Client: A valine at the start of a short target helix lies in the middle of this site. What surrounds it?

Consultant: The target is a 3-hydroxyacyl-ACP dehydratase from Desulfuromonadales. Around that valine are more helical residues, several loops and an exposed strand edge.

Client: The target sequence is: MNRMRKAIIASAVGPVELAEGSGKQSFSFDETFLGFAGHFPGYPILPGVLQNLLAQVVSEQVISDPVEFRAIQRAKFSRQLRPGDQIEVEVICRDKEGALYCATKMRVGSEEASSFTLILEKKATT

The starting design, a 93-residue minibinder, is: MSKRFRALVKLIESFYDNAEDEVKDNPEKAKEAKKELEELKKKVEKAAKKGGPKYSIIAALLQELYEIVFDYFGDPKSREKVAKLTNLFFLQQ

Backbone model:
Amino acid sequence: MNRMRKAIIASAVGPVELAEGSGKQSFSFDETFLGFAGHFPGYPILPGVLQNLLAQVVSEQVISDPVEFRAIQRAKFSRQLRPGDQIEVEVICRDKEGALYCATKMRVGSEEASSFTLILEKKATT
Amino acid sequence: MSKRFRALVKLIESFYDNAEDEVKDNPEKAKEAKKELEELKKKVEKAAKKGGPKYSIIAALLQELYEIVFDYFGDPKSREKVAKLTNLFFLQQ
Repeated sequence: MNRMRKAIIASAVGPVELAEGSGKQSFSFDETFLGFAGHFPGYPILPGVLQNLLAQVVSEQVISDPVEFRAIQRAKFSRQLRPGDQIEVEVICRDKEGALYCATKMRVGSEEASSFTLILEKKATT
Repeated sequence: MSKRFRALVKLIESFYDNAEDEVKDNPEKAKEAKKELEELKKKVEKAAKKGGPKYSIIAALLQELYEIVFDYFGDPKSREKVAKLTNLFFLQQ
């Protein structure tokens, strides 16, 4: 498990709440989080690529198999995510023709910050 | 190949070419980084030949590059390079 994934897991506010095919987990990052480096000096904002990775980390707990992120659909980013925000990540995963479609919503309080669908594929675990 | 795919290939090549200098305290880590970057470049080139929505595929490839850079390249300049490309592709925040 790489440094960025370890730092994300360490920033979880609590355990993932799992249901059939879905999961919800909250995260909070302070200003020292690795993912803010270079984005941006003086005004840290969580980059969209890390919002995708956050959703993938939650989805991997729902799926219970190693997965590879293949594509994203219908991405919408409507609110900046900053140090100190408590970010609720909800994923709903469907298996469709050998690919996993994980619809994601990320919220701060009642305000939606982003939504997108990850297309993941299960890795060979040999 | 589109402008966005070309930019991603060039960035990967830059990290590949600088890996021995940037990871020089650990030659085995530099070798690992170069192998992962070469594999990612091949994925980018393969994706560039396929049709379909370019920016949806680029998000996954860019995330993979970001994870490689943060795992092997600890300097702020390397992180900034990837962050700038992220802004170009997604226009988030």

How should I read your answers?

Consultant: Every structure and binding outcome here is a computed estimate, with nothing measured. Each design is compared with the parent, meaning the best one so far.

Client: What happens with K43→N/A60→D in the binder?

Consultant: K43, in helix 2, forms a salt bridge with target E68, and A60, in helix 3, rests against target F69 and R70. The pair is predicted to be damaging, and no reliable pose emerges. Losing the bridge or pressing a charge against the strand could each be responsible.

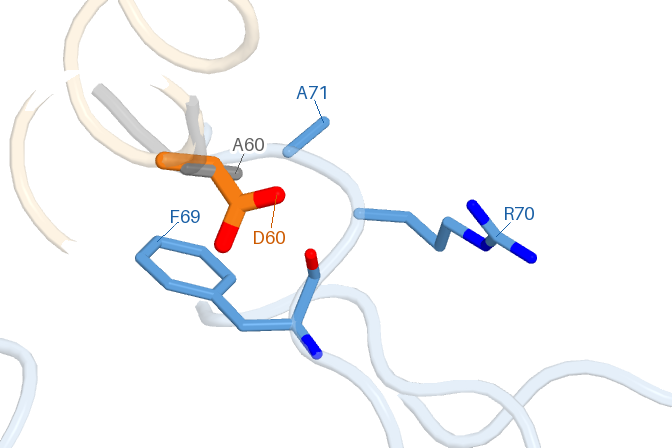
A60→D laid onto the parent's pose near target F69, R70 and A71, with the old side chain gray, the new one orange and the target blue. Only one of the repeated predictions is pictured each time, with dashes for its possible hydrogen bonds; the text goes by what most predictions agree on, which may be fewer bonds.

Client: And A60→Y/F70→L?

Consultant: This changes the same alanine, plus binder F70, which lies against target M4 and L34. Computed binding goes down, again without a trustworthy pose. Tyrosine may crowd the strand, or leucine may underfill the ring's place.

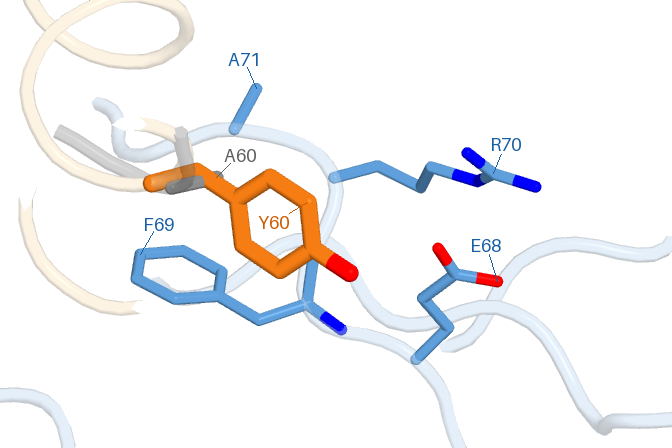
A60→Y laid onto the parent's pose beside target E68, F69, R70 and A71.

Client: What about E67→Y?

Consultant: Binder E67, in helix 3, hydrogen-bonds to target N2, pairs with R5 and touches L53. The mutation is predicted to be tolerated, and the parent stays. Of those partners, tyrosine keeps only L53, suggesting that the polar links are dispensable.

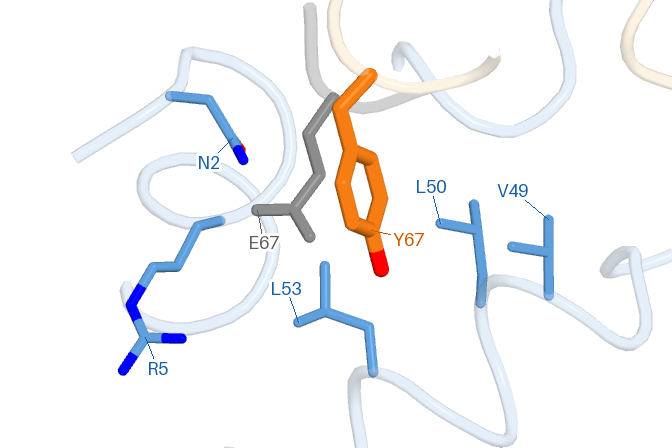
E67→Y with target N2, R5 and L53.

Client: How does I57→V/F90→Y fare?

Consultant: Binder I57 only grazes target R70, while F90, in helix 4, brushes N52 and F77. The calculation favors this design, which becomes the parent. V57 remains peripheral, but Y90 settles against target G48, V49, N52 and F77 and hydrogen-bonds to N52. The hydroxyl plausibly anchors the ring, though this pair alone cannot assign credit.

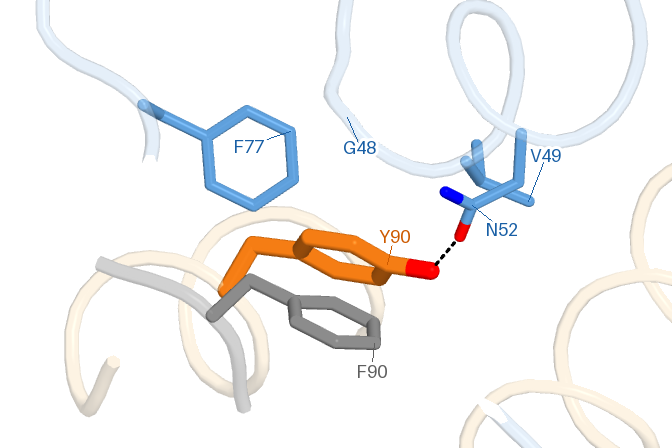
F90→Y among target G48, V49, N52 and F77.

Client: What does F70→M/R79→Y do?

Consultant: In this parent, F70 covers target M4, L34 and A37, and R79, in helix 4, sits near the like charge of target R3. The combination is disfavored by the calculation. M70 loses A37, Y79 meets L34 and A37, and binder N87 and Y90 lose contact with target F40 and V49, respectively. Perhaps helix 4 shifts, outweighing any relief of repulsion.

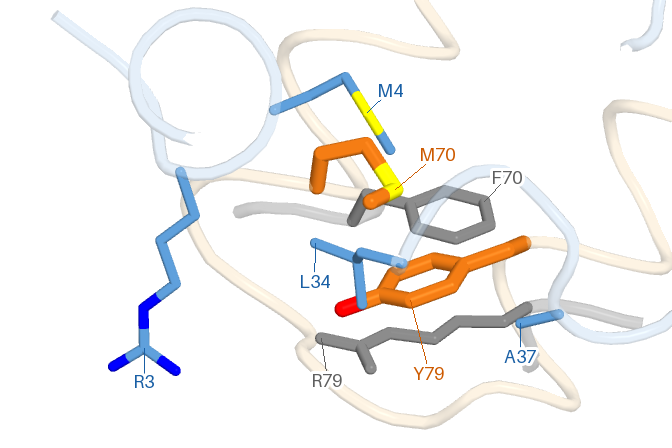
F70→M/R79→Y near target R3, M4, L34 and A37.

Client: And Y66→L/Y90→T?

Consultant: Binder Y66, in helix 3, lies on target M4, V49 and L50, and Y90 holds its place by N52. Computed binding goes down sharply, with no dependable pose. Removing both rings probably strips too much cover from around V49.

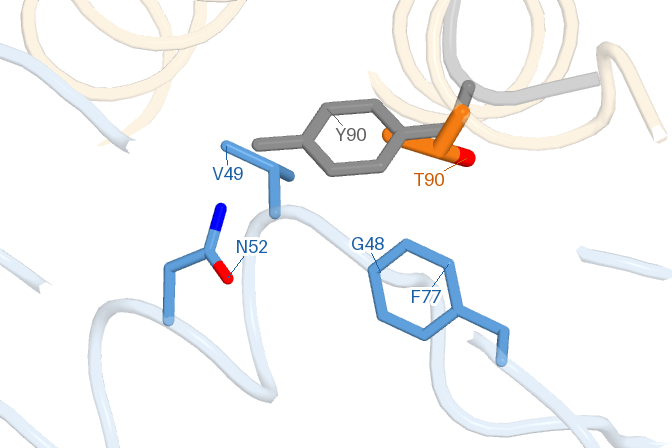
Y90→T with target G48, V49, N52 and F77.

Client: What about A60→P?

Consultant: A60 still rests on target F69 and R70. Proline is predicted to be strongly advantageous, giving a new parent. It keeps those contacts and adds A71, while binder R79 and A83 reach target A37 and G38, and binder E64 no longer sits close to the like-charged target E68. Proline often strains a helix, but here its compact, nonpolar ring may fit the strand and adjust how the binder sits.

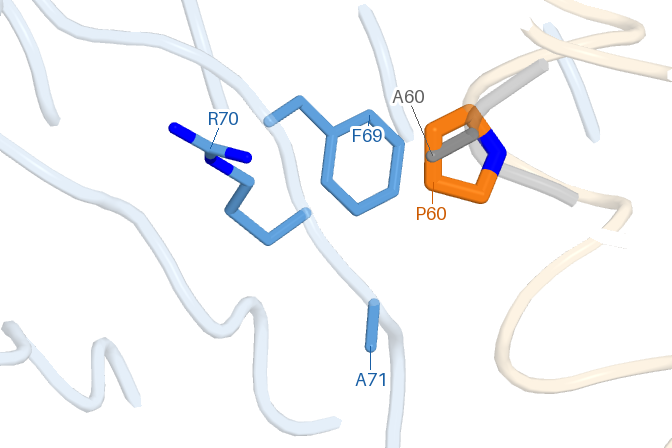
A60→P against target F69, R70 and A71.

Client: How about Y55→F/Q63→L?

Consultant: Both are in helix 3. Y55 touches target I72 and A75, while Q63 lies against V49, L53 and F69, hydrogen-bonding to Q56 and the L53 backbone. Computed binding goes up, and both mutations carry forward. F55 keeps only I72, and L63 retains the nonpolar neighbors without the hydrogen bonds. Leucine likely suits that greasy patch better than an amide, although its effect is not separated from that of F55.

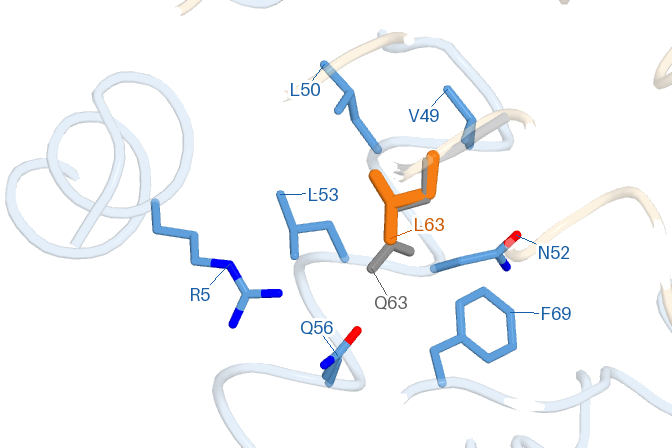
Q63→L with target V49, L53, Q56 and F69.

Client: What does E67→L do?

Consultant: E67 now touches and hydrogen-bonds to target N2 and still pairs with R5. Computed binding is essentially unchanged, so the parent stays. Leucine leans on N2 and M4, perhaps trading polar links for comparable packing.

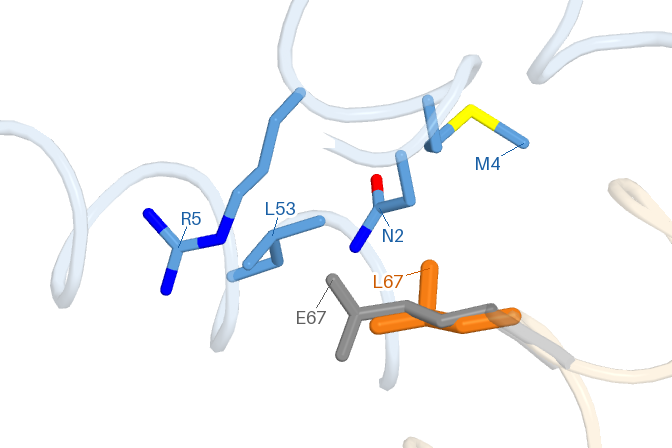
E67→L near target N2, M4 and R5.

Client: And E28→K/D71→E?

Consultant: Binder E28, in helix 2, has no lasting target contact. D71, in helix 3, touches target N2 and hydrogen-bonds to the R3 backbone. The pair is predicted to be tolerated, without gain. K28 stays off the interface and E71 repeats the aspartate's contacts, which probably explains the lack of change.

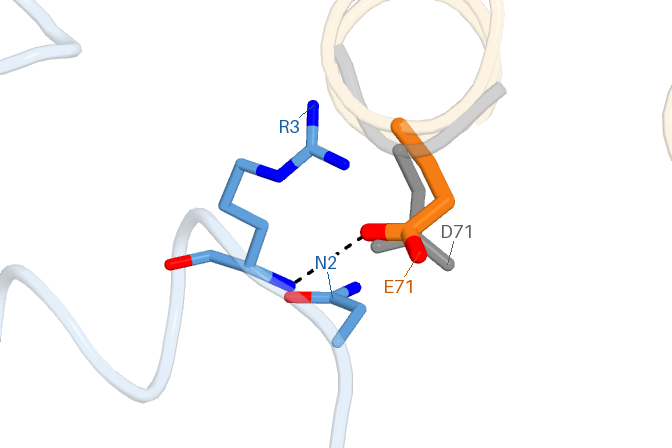
D71→E beside target N2 and R3.

Client: What if Y90→F restores the original ring?

Consultant: The parent's Y90 contacts target G48, V49 and F77 and hydrogen-bonds to N52. The reversal is predicted to be damaging. Phenylalanine keeps the packing but cannot make the hydrogen bond. Since only the hydroxyl is removed, that bond probably matters.

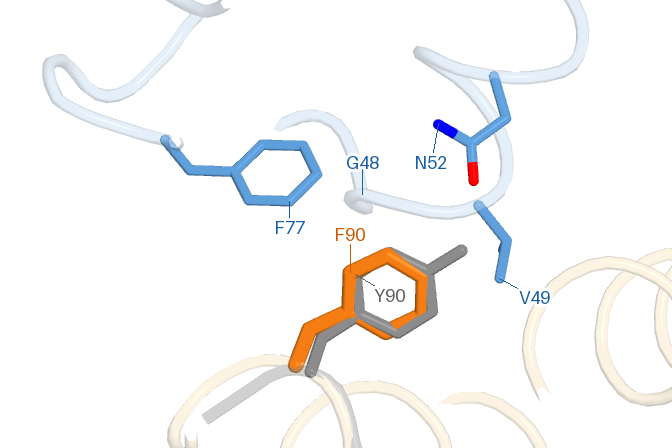
Y90→F with target G48, V49, N52 and F77.

Client: How does D71→E/N87→D compare?

Consultant: D71 sits by target N2 and R3, and N87, in helix 4, touches target F40. The calculation finds little difference. E71 adds a hydrogen bond to R3 through its own backbone, and D87 swaps F40 for packing and a hydrogen bond with H39. Binder E67 and A83 lose packing on target N2 and G38, so gains and losses may cancel.

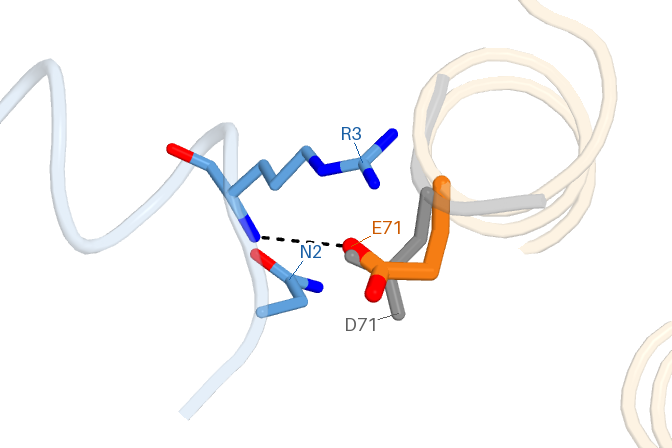
D71→E next to target N2 and R3.

Client: What about Y66→A/R79→T?

Consultant: Y66 covers target M4, V49 and L50, and R79 is near target R3. This design is disfavored by the calculation. A66 makes no lasting contact, while T79 and binder P76 touch target L34. The vacated hydrophobic patch is the likelier cost, though neither mutation is isolated.

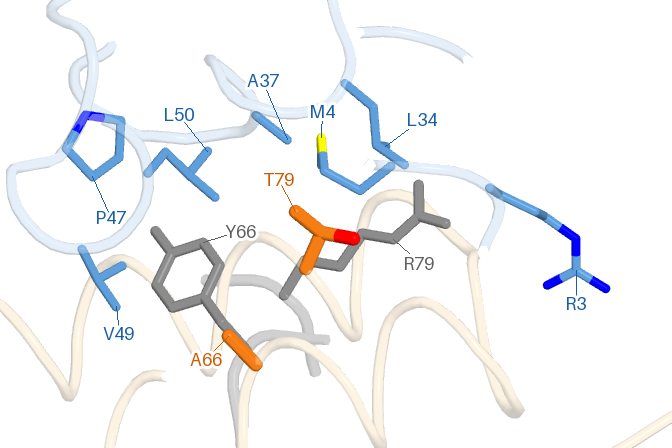
Y66→A/R79→T with target R3, M4, L34, V49 and L50.

Client: And D71→E alone?

Consultant: It replaces the aspartate that meets target N2 and the R3 backbone. Computed binding holds level. Glutamate keeps both contacts and again adds the backbone hydrogen bond, while binder E67 loses its packing on N2. This edge apparently accepts either length.

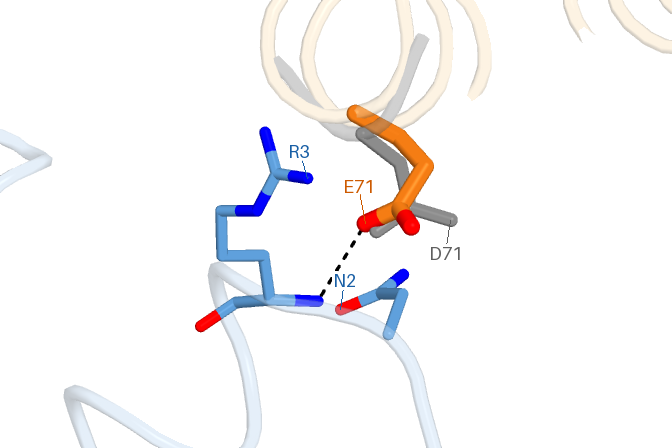
D71→E with target N2 and R3.

Client: What happens with A59→E/Y66→L?

Consultant: Binder A59, in helix 3, lightly touches target V49, N52, F69 and I72, and Y66 lies on M4, V49 and L50. The pair is predicted to be severely damaging, and no credible pose is found. Glutamate may bury a charge in a tight space, and leucine may replace the ring poorly. Both designs containing L66 lose their pose, but each has another mutation.

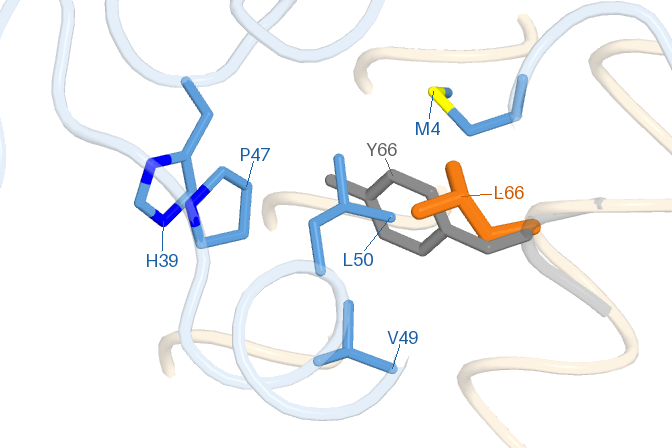
Y66→L laid onto the parent's pose near target M4, V49 and L50.

Client: How about P76→E?

Consultant: Binder P76, in helix 4, has no persistent target contact. The mutation is predicted to be tolerated, and the parent stays. Glutamate only skims target A37 and G38, presumably too lightly to matter.

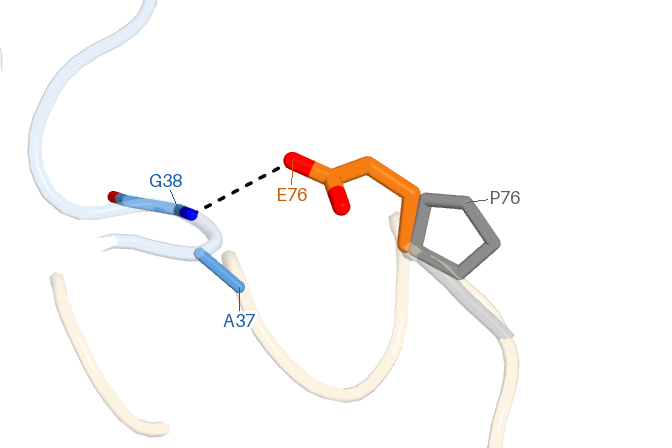
P76→E near target A37 and G38.

Client: And D21→K?

Consultant: Binder D21, in helix 1, sits away from the target. The calculation is indifferent to this mutation. Lysine makes no lasting contact either, so the reversed charge likely just faces solvent.

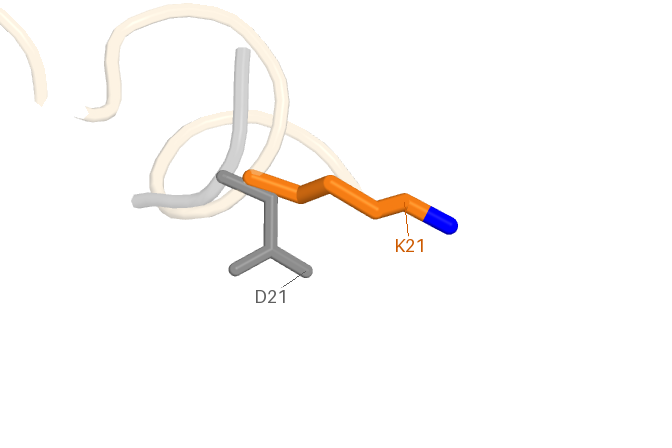
D21→K, with no target residue close enough to draw.

Client: What does D71→N/Y90→F do?

Consultant: D71 hydrogen-bonds to the target's R3 backbone, and Y90 to target N52. Computed binding goes down. N71 preserves the aspartate's contacts, whereas F90 keeps its packing but loses the N52 bond. That echoes Y90→F alone, pointing to the missing hydroxyl.

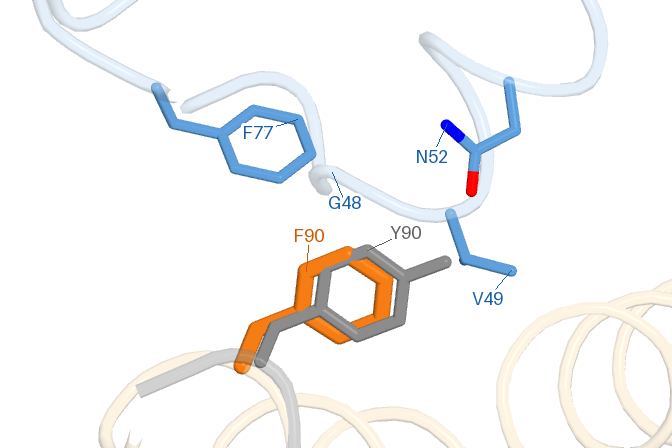
Y90→F among target G48, V49, N52 and F77.

Client: And Y90→Q?

Consultant: It replaces the tyrosine that packs on target G48, V49 and F77 and bonds to N52. The calculation strongly disfavors it. Glutamine scarcely reaches G48 and V49 and makes no bond to N52, and binder F55 loses target I72. A polar tip seems insufficient without a ring to fill the space and position it.

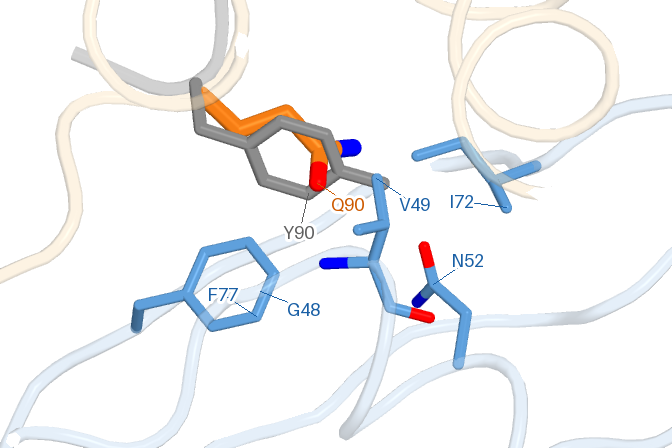
Y90→Q with target G48, V49, N52, I72 and F77.

Client: Which design comes out best overall?

Consultant: The one carrying Y55→F/I57→V/A60→P/Q63→L/F90→Y. Its modelled interface is confident, and its predicted binding is far better than the starting design's.

Its sequence is: MSKRFRALVKLIESFYDNAEDEVKDNPEKAKEAKKELEELKKKVEKAAKKGGPKFSVIAPLLLELYEIVFDYFGDPKSREKVAKLTNLFYLQQ

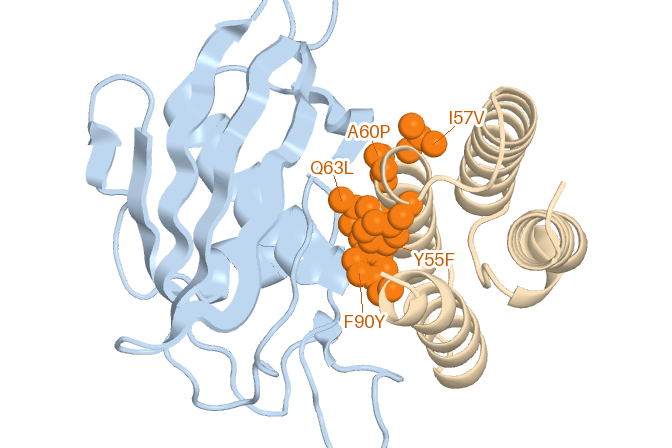
The final complex, with the target pale blue, the binder pale orange and side chains that differ from the start as orange spheres.

Client: So what does this target want from a binder?

Consultant: The predictions favor nonpolar cover around target V49, supplied by helices 3 and 4. The clearest preferences are proline at binder position 60, against the F69 to A71 strand, and tyrosine at 90, with its ring on G48, V49 and F77 and its hydroxyl bonded to N52.

On evidence from paired mutations, they also favor leucine at 63 against target V49, L53 and F69, and aromatic rings at 66 and 70 over M4, L50 and L34. Binder F55 and S56 meet target I72, the serine through a backbone hydrogen bond. Positions 67 and 71 accept the substitutions tried, as do 21, 28, 76 and 87, without predicted gain.

Avoid losing the hydroxyl or ring at 90. Be wary, too, of shrinking 66 or 70, putting acids at 59 or 60, or placing a bulky ring at 60, though each of those appears only alongside another mutation.